# Side-chain swaps in a minibinder against a Microbacterium AbiEi antitoxin domain protein

The target was the AbiEi antitoxin C-terminal domain-containing protein from Microbacterium.

Target sequence: MTRDDRGMAPHAFPGSSPLAVAELSAMRLDGELRPATRDAFAPVAMPLNEMVRAQSAAGWLPPGHAAVFTSAAWIHGAVPREPLTHFAQLQEGAPKKRLWRAGVTIRSWPVPAADLVTLGGVSVTSPERTFYDLARVYVGAPDDELARALAWFLARDTLRERILAWLRQPGRRLRYTRTVARLVQDEVTRYTS

Starting binder: SVAAMTKAERKALLREHMKDPEGKQMYRIAMFLAGDEGGDSDDDNAPVYIALLSSWLAVVARR

Predicted structure:
């Protein structure tokens, strides 16, 4: 009986082409810079750094939980230094258990599966949900570290547009989507004026 | 005492400490645990968090 090791696989999980990704993985793209064509490897170079940070989260992340908030922001690359303490939140569908981990703040309210991605075998909030979680706290008490993290997300045109679309999806039960959307619109206005 | 405070009172108090890196972290924890999905309040009243906040405020008071 062979063990299922899918959760231990590198982030170099193939996109849609197994052969192309297998070749990239065999070249050990983890932790290496890719000077070749920007078009072919720009997303892979970003995910490799992201994948390493995500894999490290297996050391502190409880079962059935996702990395969230500033921990997720660090994993995505929006925050340059690993947070002093980490944040975890229950995944939708995982059993609610009383858990305690030193250096980890654990929230029991489940994150919808639609707001999660799997990186390096661990669950992390999507870039859009991560941005929202940071922005919600930022608007209540602005600070420079959160401002820099938010700016990192917004500096990427495609990600900024995805964030705006995410904020406007109907049926969300999140209280601050309009306030956060206004924040994003204000940043765009400041940039274009 | 911290346990006697409302959630709004705790947040307002923590806003007064945003220049202190530890106060900033306590505010971030408070806002994270409070969430915004409507009715998820168990985590921000958890005994562990209340004890952490009480201990930290005692440290601040000695400064």
């Amino acid at each position: 009986m062979t063990r299922d090791d899918r959760g231990m696989a590198p982030h170099a999980f193939p996109g849609s082409s197994p052969l192309a990704v297998a070749e990239l993985s065999a070249m050990r793209l983890d932790g290496e810079l890719r000077p070749a064509t920007r078009d072919a490897f720009a997303p892979v170079a970003m995910p490799l750094n992201e994948m390493v940070r995500a894999q490290s989260a297996a050391g502190w992340l409880p079962p059935g939980h996702a990395a969230v908030f500033t921990s997720a922001a660090w994993i995505h690359g929006a925050v340059p230094r690993e947070p002093l303490t980490h944040f975890a939140q229950l995944q939708e569908g995982a059993p609610k258990k009383r858990l305690w981990r030193a250096g980890v703040t654990i929230r029991s309210w489940p994150v919808p599966a639609a707001d999660l991605v799997t990186l390096g075998g661990v669950s992390v909030t999507s870039p859009e949900r991560t941005f929202y979680d940071l922005a919600r706290v930022y608007v209540g008490a602005p600070d420079d570290e959160l401002a820099r993290a938010l700016a990192w997300f917004l500096a990427r045109d495609t990600l900024r547009e995805r964030i705006l679309a995410w904020l406007r999806q109907p049926g969300r039960r999140l209280r601050y989507t309009r306030t956060v959307a206004r924040l994003v619109q204000d940043e765009v206005t400041r940039y274009t004026s | 005492s911290v346990a006697a405070m409302t959630k709004a009172e705790r947040k307002a108090l923590l806003r007064e400490h945003m220049k202190d890196p530890e106060g900033k972290q306590m505010y971030r924890i408070a806002m994270f645990l409070a969430g915004d999905e409507g009715g998820d309040s168990d985590d921000d009243n958890a005994p562990v968090y209340i004890a952490l906040l009480s201990s930290w405020l005692a440290v601040v008071a000695r400064r």

All structures were computed, and every effect on binding was estimated from those models rather than measured.

## L33H + D40Y

With L33H + D40Y, predicted affinity fell sharply. The binder's His33 lay against the target's Thr105 and Arg107, as Leu33 had, and position 40 had no lasting contact as either aspartate or tyrosine. A polar ring may have suited the site less than leucine, but the contacts did not explain the loss.

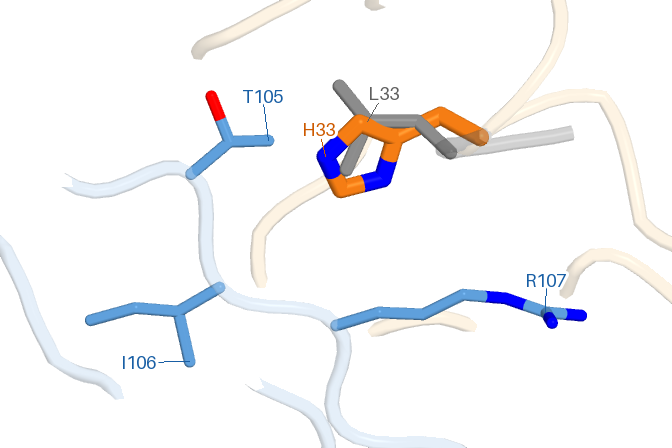
L33H beside the target's Thr105, Ile106 and Arg107, with the old side chain gray, the new one orange and target residues blue. In every panel, a dashed line is a polar contact in that particular model; only those that persist from model to model count as bonds in the text.

## Q25N + F32W

The Q25N + F32W variant underperformed in silico. In helix 2, the binder's Asn25 preserved a hydrogen bond to the target's Thr85. Trp32 kept the target's Val68, Phe69 and Phe87 as neighbours and reached Gln89 and Asp133, but lost Thr105 and the backbone hydrogen bond to Arg107. The larger ring may have fitted poorly, although neither swap was tested alone.

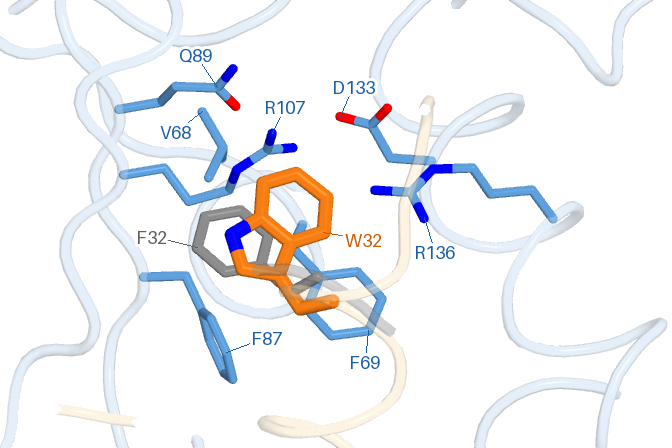
F32W among the target's Val68, Phe69, Phe87, Gln89, Arg107 and Asp133.

## R28Y

R28Y raised predicted affinity and became the parent sequence. In helix 2, the binder's Arg28 had formed salt bridges with the target's Asp143 and Glu145 while resting against Phe69 and Leu146. Tyrosine gave up the bridges, kept both hydrophobic partners, added Thr70 and Val137, and hydrogen-bonded to Asp143. An aromatic ring with a polar tip apparently suited this hydrophobic patch and its acidic rim better than a positive charge did.

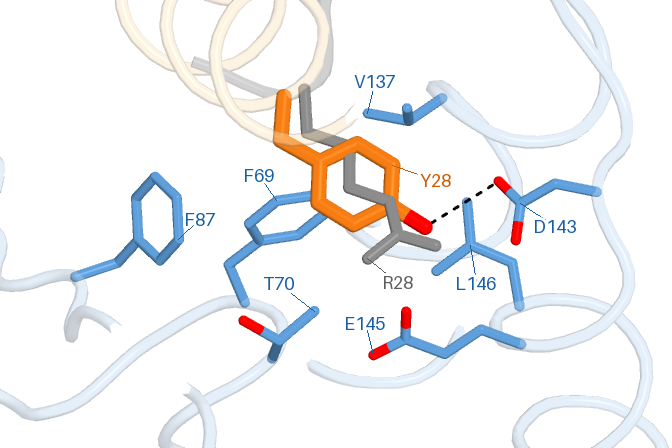
R28Y with the target's Phe69, Thr70, Val137, Asp143, Glu145 and Leu146.

## A34V + A46V

Predicted affinity was lower for A34V + A46V than for the parent sequence. Binder position 34 only grazed the target's Arg107 before and after, and position 46, in helix 3, stayed clear of the target. Elsewhere, the binder's Arg15, Gly35 and Asp43 lost contacts, so any effect was probably indirect.

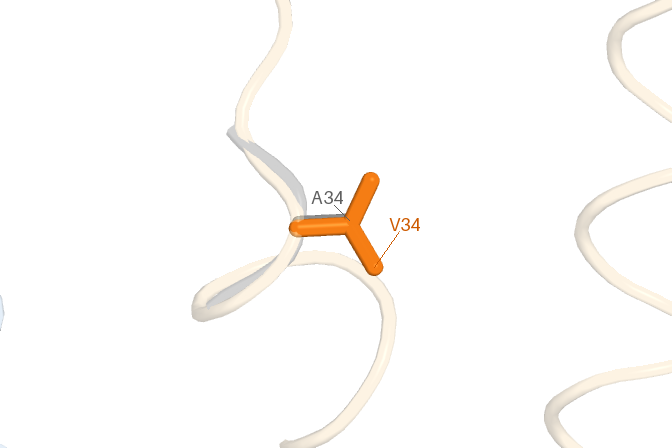
A34V, with no target residue near enough to draw.

## M18N + D36W

Combining M18N + D36W lowered predicted affinity greatly. The binder's loop residue Asp36 had hydrogen-bonded to the target's Tyr132 and nestled against Arg136, Leu174 and Tyr176. Tryptophan found additional partners, including the target's Asp133 and Val137, but the binder moved, and Asn18 in helix 1 lost methionine's contact with the target's Asp143. A bulky ring may have been a poor substitute for a small acid among the target's arginines.

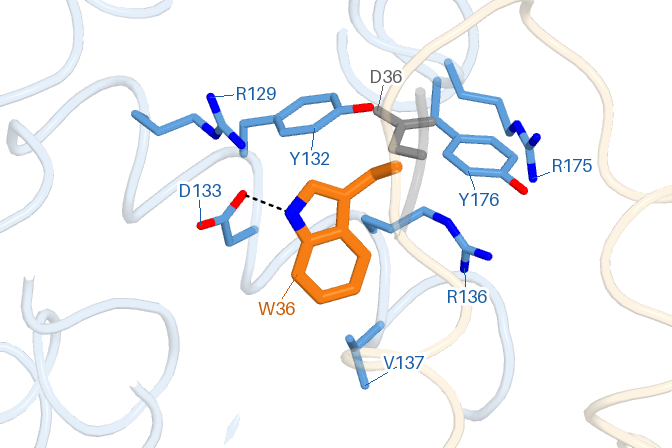
D36W with the target's Tyr132, Asp133, Arg136, Val137, Arg175 and Tyr176.

## H17L + A34V

The H17L + A34V variant outperformed the parent sequence in silico, and both swaps were carried forward. Binder position 17, in helix 1, remained off the interface, and Val34 merely brushed the target's Arg107, as alanine had. However, the binder's Leu14 now met the target's Ala141, and its Tyr27 gained hydrogen bonds to the backbone of Val137 and Ala141, while a few other contacts lapsed. The helices may have settled more favorably. Because A34V had also appeared in a weaker variant, H17L was the likelier contributor, though it was never isolated.

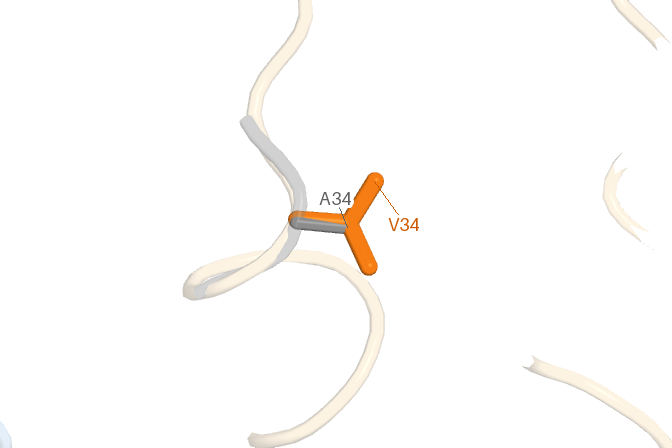
A34V, with no target residue within drawing distance.

## Y28E + E37A

Predicted affinity dropped steeply with Y28E + E37A. The binder was repositioned, and its Glu28 paired with the target's Arg168, abandoning the patch that tyrosine had covered. In the loop, Ala37 lost glutamate's salt bridges to the target's Arg107 and Arg129. Two anchors were thus removed together, and an acid at 28 may also have been repelled by the target's Asp143 and Glu145.

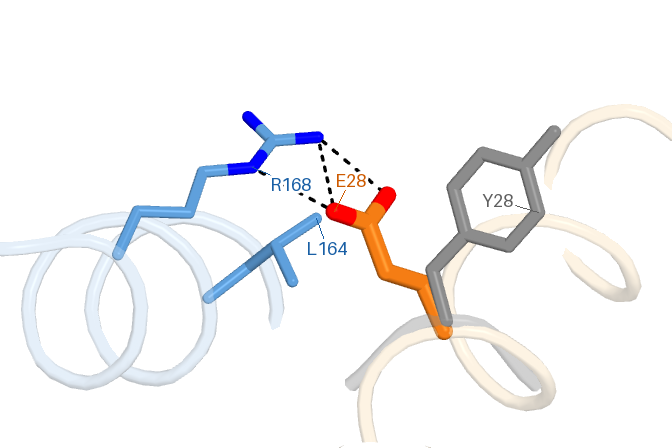
Y28E near the target's Leu164 and Arg168, with the old binder laid onto the new pose.

## K24Y + G39S

K24Y + G39S underperformed in silico by a wide margin. In helix 2, the binder's Tyr24 still touched the target's Asp143 but lacked lysine's salt bridge to Glu145. Loop position 39 stayed peripheral, while the binder's Leu14, Met18 and Gln25 lost contacts. Removing a positive charge from the acidic rim was a plausible cause, though a less flexible loop could also have contributed.

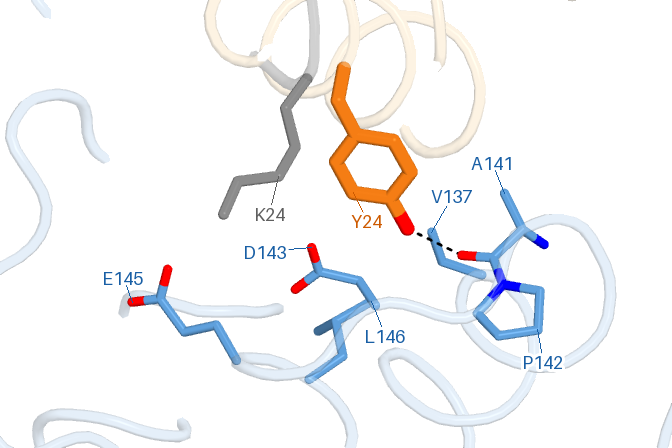
K24Y beside the target's Ala141, Asp143, Glu145 and Leu146.

## L33V

L33V left predicted affinity essentially unchanged and was not retained. The binder's Val33 no longer reached the target's Thr105 but kept the backbone hydrogen bond to Arg107, suggesting that leucine's extra length added little.

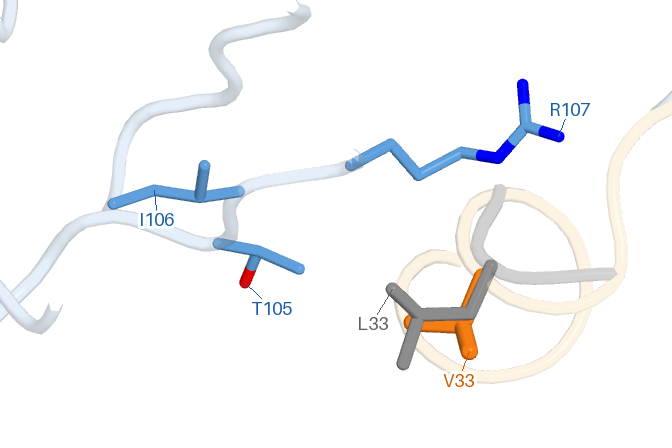
L33V next to the target's Thr105, Ile106 and Arg107.

## L14A + Y28F

For L14A + Y28F, predicted affinity was much lower. The binder's Phe28 still covered the hydrophobic patch but had no hydroxyl to bond with the target's Asp143. Its Ala14 fell short of the target's Ala141, and its Tyr27 lost both hydrogen bonds to the target backbone. The missing hydroxyl, the shorter side chain or both could have been responsible.

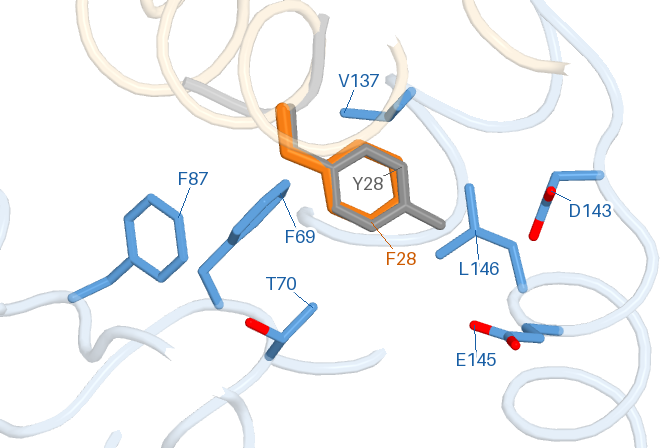
Y28F with the target's Phe69, Thr70, Val137, Asp143 and Leu146.

## D43P

The D43P variant performed on a par with the parent sequence in silico and was set aside. The binder's Asp43 had only skimmed the target's Arg175, so proline, which made no lasting contact, probably had little to disrupt in this part of the loop.

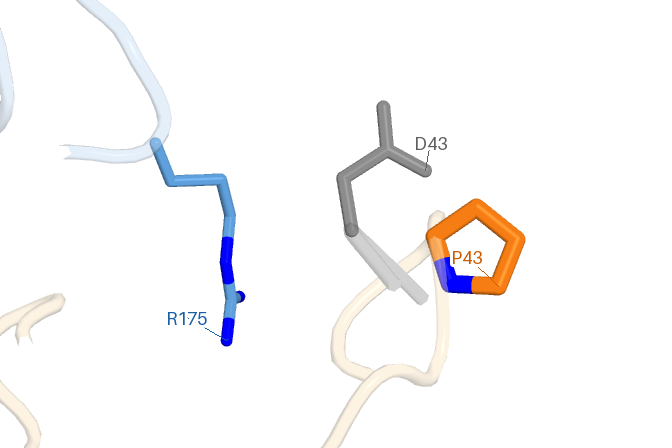
D43P near the target's Arg175.

## K24L + E37D

Predicted affinity fell with K24L + E37D. The binder's Leu24 remained beside the target's Asp143 and Glu145 but could form no salt bridge. The binder also shifted, and its Asp37 lost the bridges to the target's Arg107 and Arg129, while Leu14 and Tyr27 lost contacts around the target's Ala141. This variant alone could not separate the lost charge from the shortened acid.

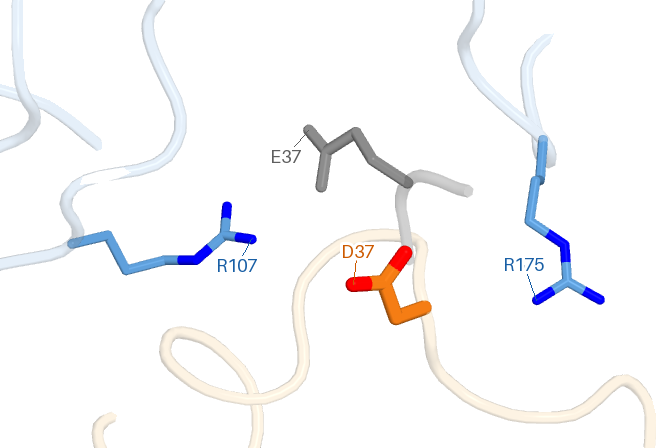
E37D with the target's Arg107 and Arg175, the old binder laid onto the new pose.

## S54E

Predicted affinity held level after S54E, and the parent sequence was kept. Binder position 54, in helix 3, engaged the target as neither serine nor glutamate, which probably explained why the added charge was tolerated.

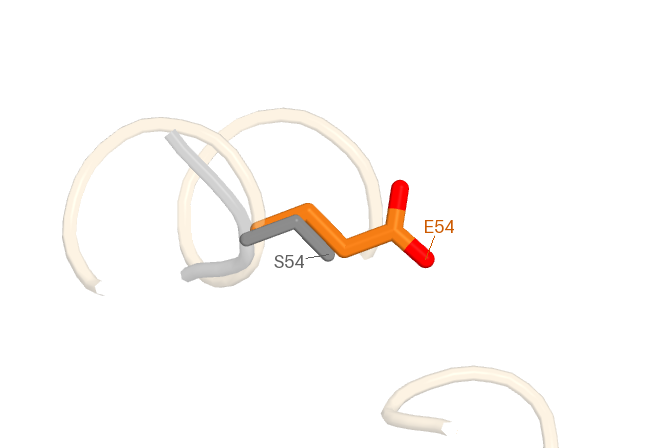
S54E, with no target residue close enough to show.

## K24Y + D36Q

The K24Y + D36Q variant underperformed severely in silico. The binder could not be placed reliably, so its new contacts were unknown. In the parent sequence, Lys24 had formed a salt bridge with the target's Glu145, and Asp36 another with the target's Arg136. Neutralizing both may have loosened helix 2 and the loop at once, although K24Y had already accompanied a large loss without D36Q.

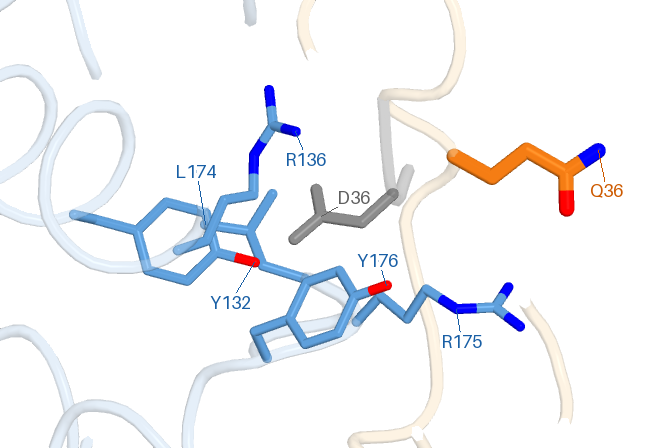
D36Q with the target's Tyr132, Arg136, Leu174, Arg175 and Tyr176.

## E37D

On its own, E37D made no appreciable difference to predicted affinity and was not adopted. The binder's Asp37 kept both salt bridges, to the target's Arg107 and Arg129, and added a backbone hydrogen bond to Trp109. Either acid therefore seemed adequate, which pointed to K24L, or the pairing itself, as the source of the K24L + E37D loss.

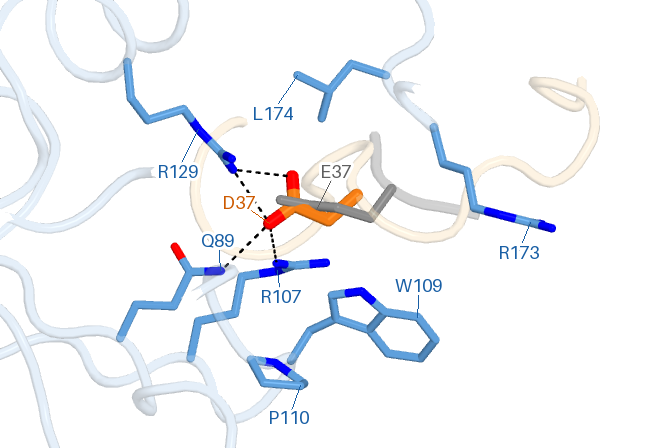
E37D among the target's Arg107, Trp109, Arg129 and Leu174.

## F32P

F32P caused a large fall in predicted affinity. The binder's Phe32 had been surrounded by the target's Val68, Phe69, Phe87, Thr105 and Arg107, whereas the proline variant yielded no trustworthy placement. Proline removed the aromatic ring and, lacking a backbone NH, probably also distorted helix 2.

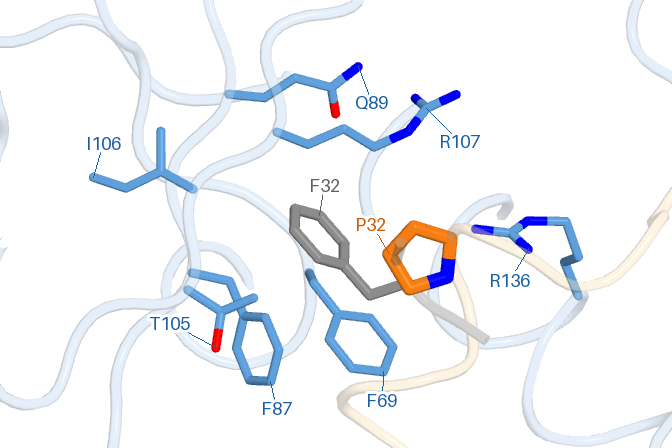
F32P with the target's Phe69, Phe87, Thr105 and Arg107, the variant laid onto the earlier design's pose.

## N45G

With N45G, predicted affinity stayed about the same, and the swap was dropped. Glycine removed the hydrogen bond between the binder's loop residue Asn45 and the target's Tyr176, which therefore appeared dispensable.

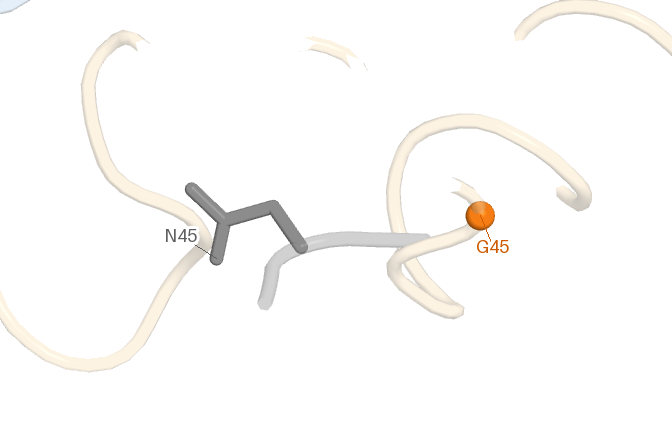
N45G, with the old binder laid onto the new pose and no target residue near enough to draw.

## M18R + F32V

Predicted affinity was far lower with M18R + F32V. The binder's Val32 still met the target's Phe69 and Phe87 but lost Val68 and Thr105, probably underfilling the pocket. Its Arg18 gave up methionine's contacts with the target's Ala141 and Asp143, and its Lys24 lost the salt bridge to Glu145. Both swaps could have contributed.

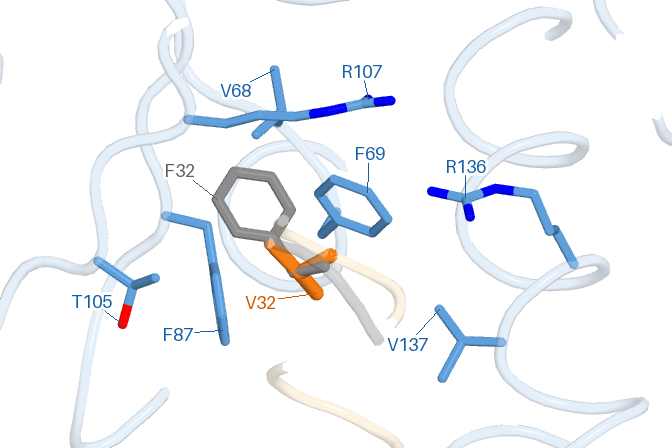
F32V among the target's Val68, Phe69, Phe87, Thr105 and Arg107.

## The final design and the target's preferences

The best design carried H17L + R28Y + A34V. Its predicted affinity was far higher than that of the starting binder, and its interface was modelled with confidence.

Final binder: SVAAMTKAERKALLRELMKDPEGKQMYYIAMFLVGDEGGDSDDDNAPVYIALLSSWLAVVARR

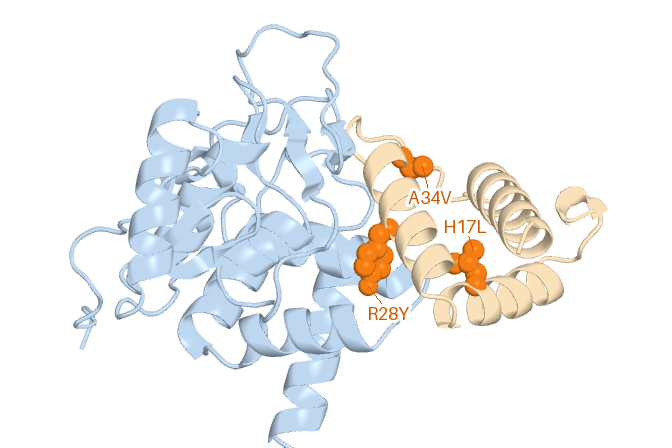
The whole final complex, with the target pale blue, the binder pale orange and the side chains that differ from the start as orange spheres.

The predictions favored a binder whose helix 2 presented two aromatic side chains. Tyr28 covered the target's Phe69, Val137 and Leu146 while bonding to Asp143, and Phe32 filled the site lined by the target's Val68, Phe69 and Phe87. Binder position 33 accepted leucine or valine. Near the target's Ala141, the favored arrangement had the binder's hydrophobic Leu14 and Met18 in contact and its Tyr27 bonded to the target backbone.

The models also favored complementary charges on either side of this core: the binder's Lys24 facing the target's Glu145, its Asp36 facing Arg136, and either acid at 37 facing Arg107 and Arg129. Much of this evidence came from paired swaps, so individual contributions remained uncertain. Binder positions 43, 45 and 54 tolerated the swaps tried. The predictions argued against proline at 32 and, less directly, against a larger or smaller side chain there, histidine at 33, replacing tyrosine at 28, or removing the charge at 24, 36 or 37.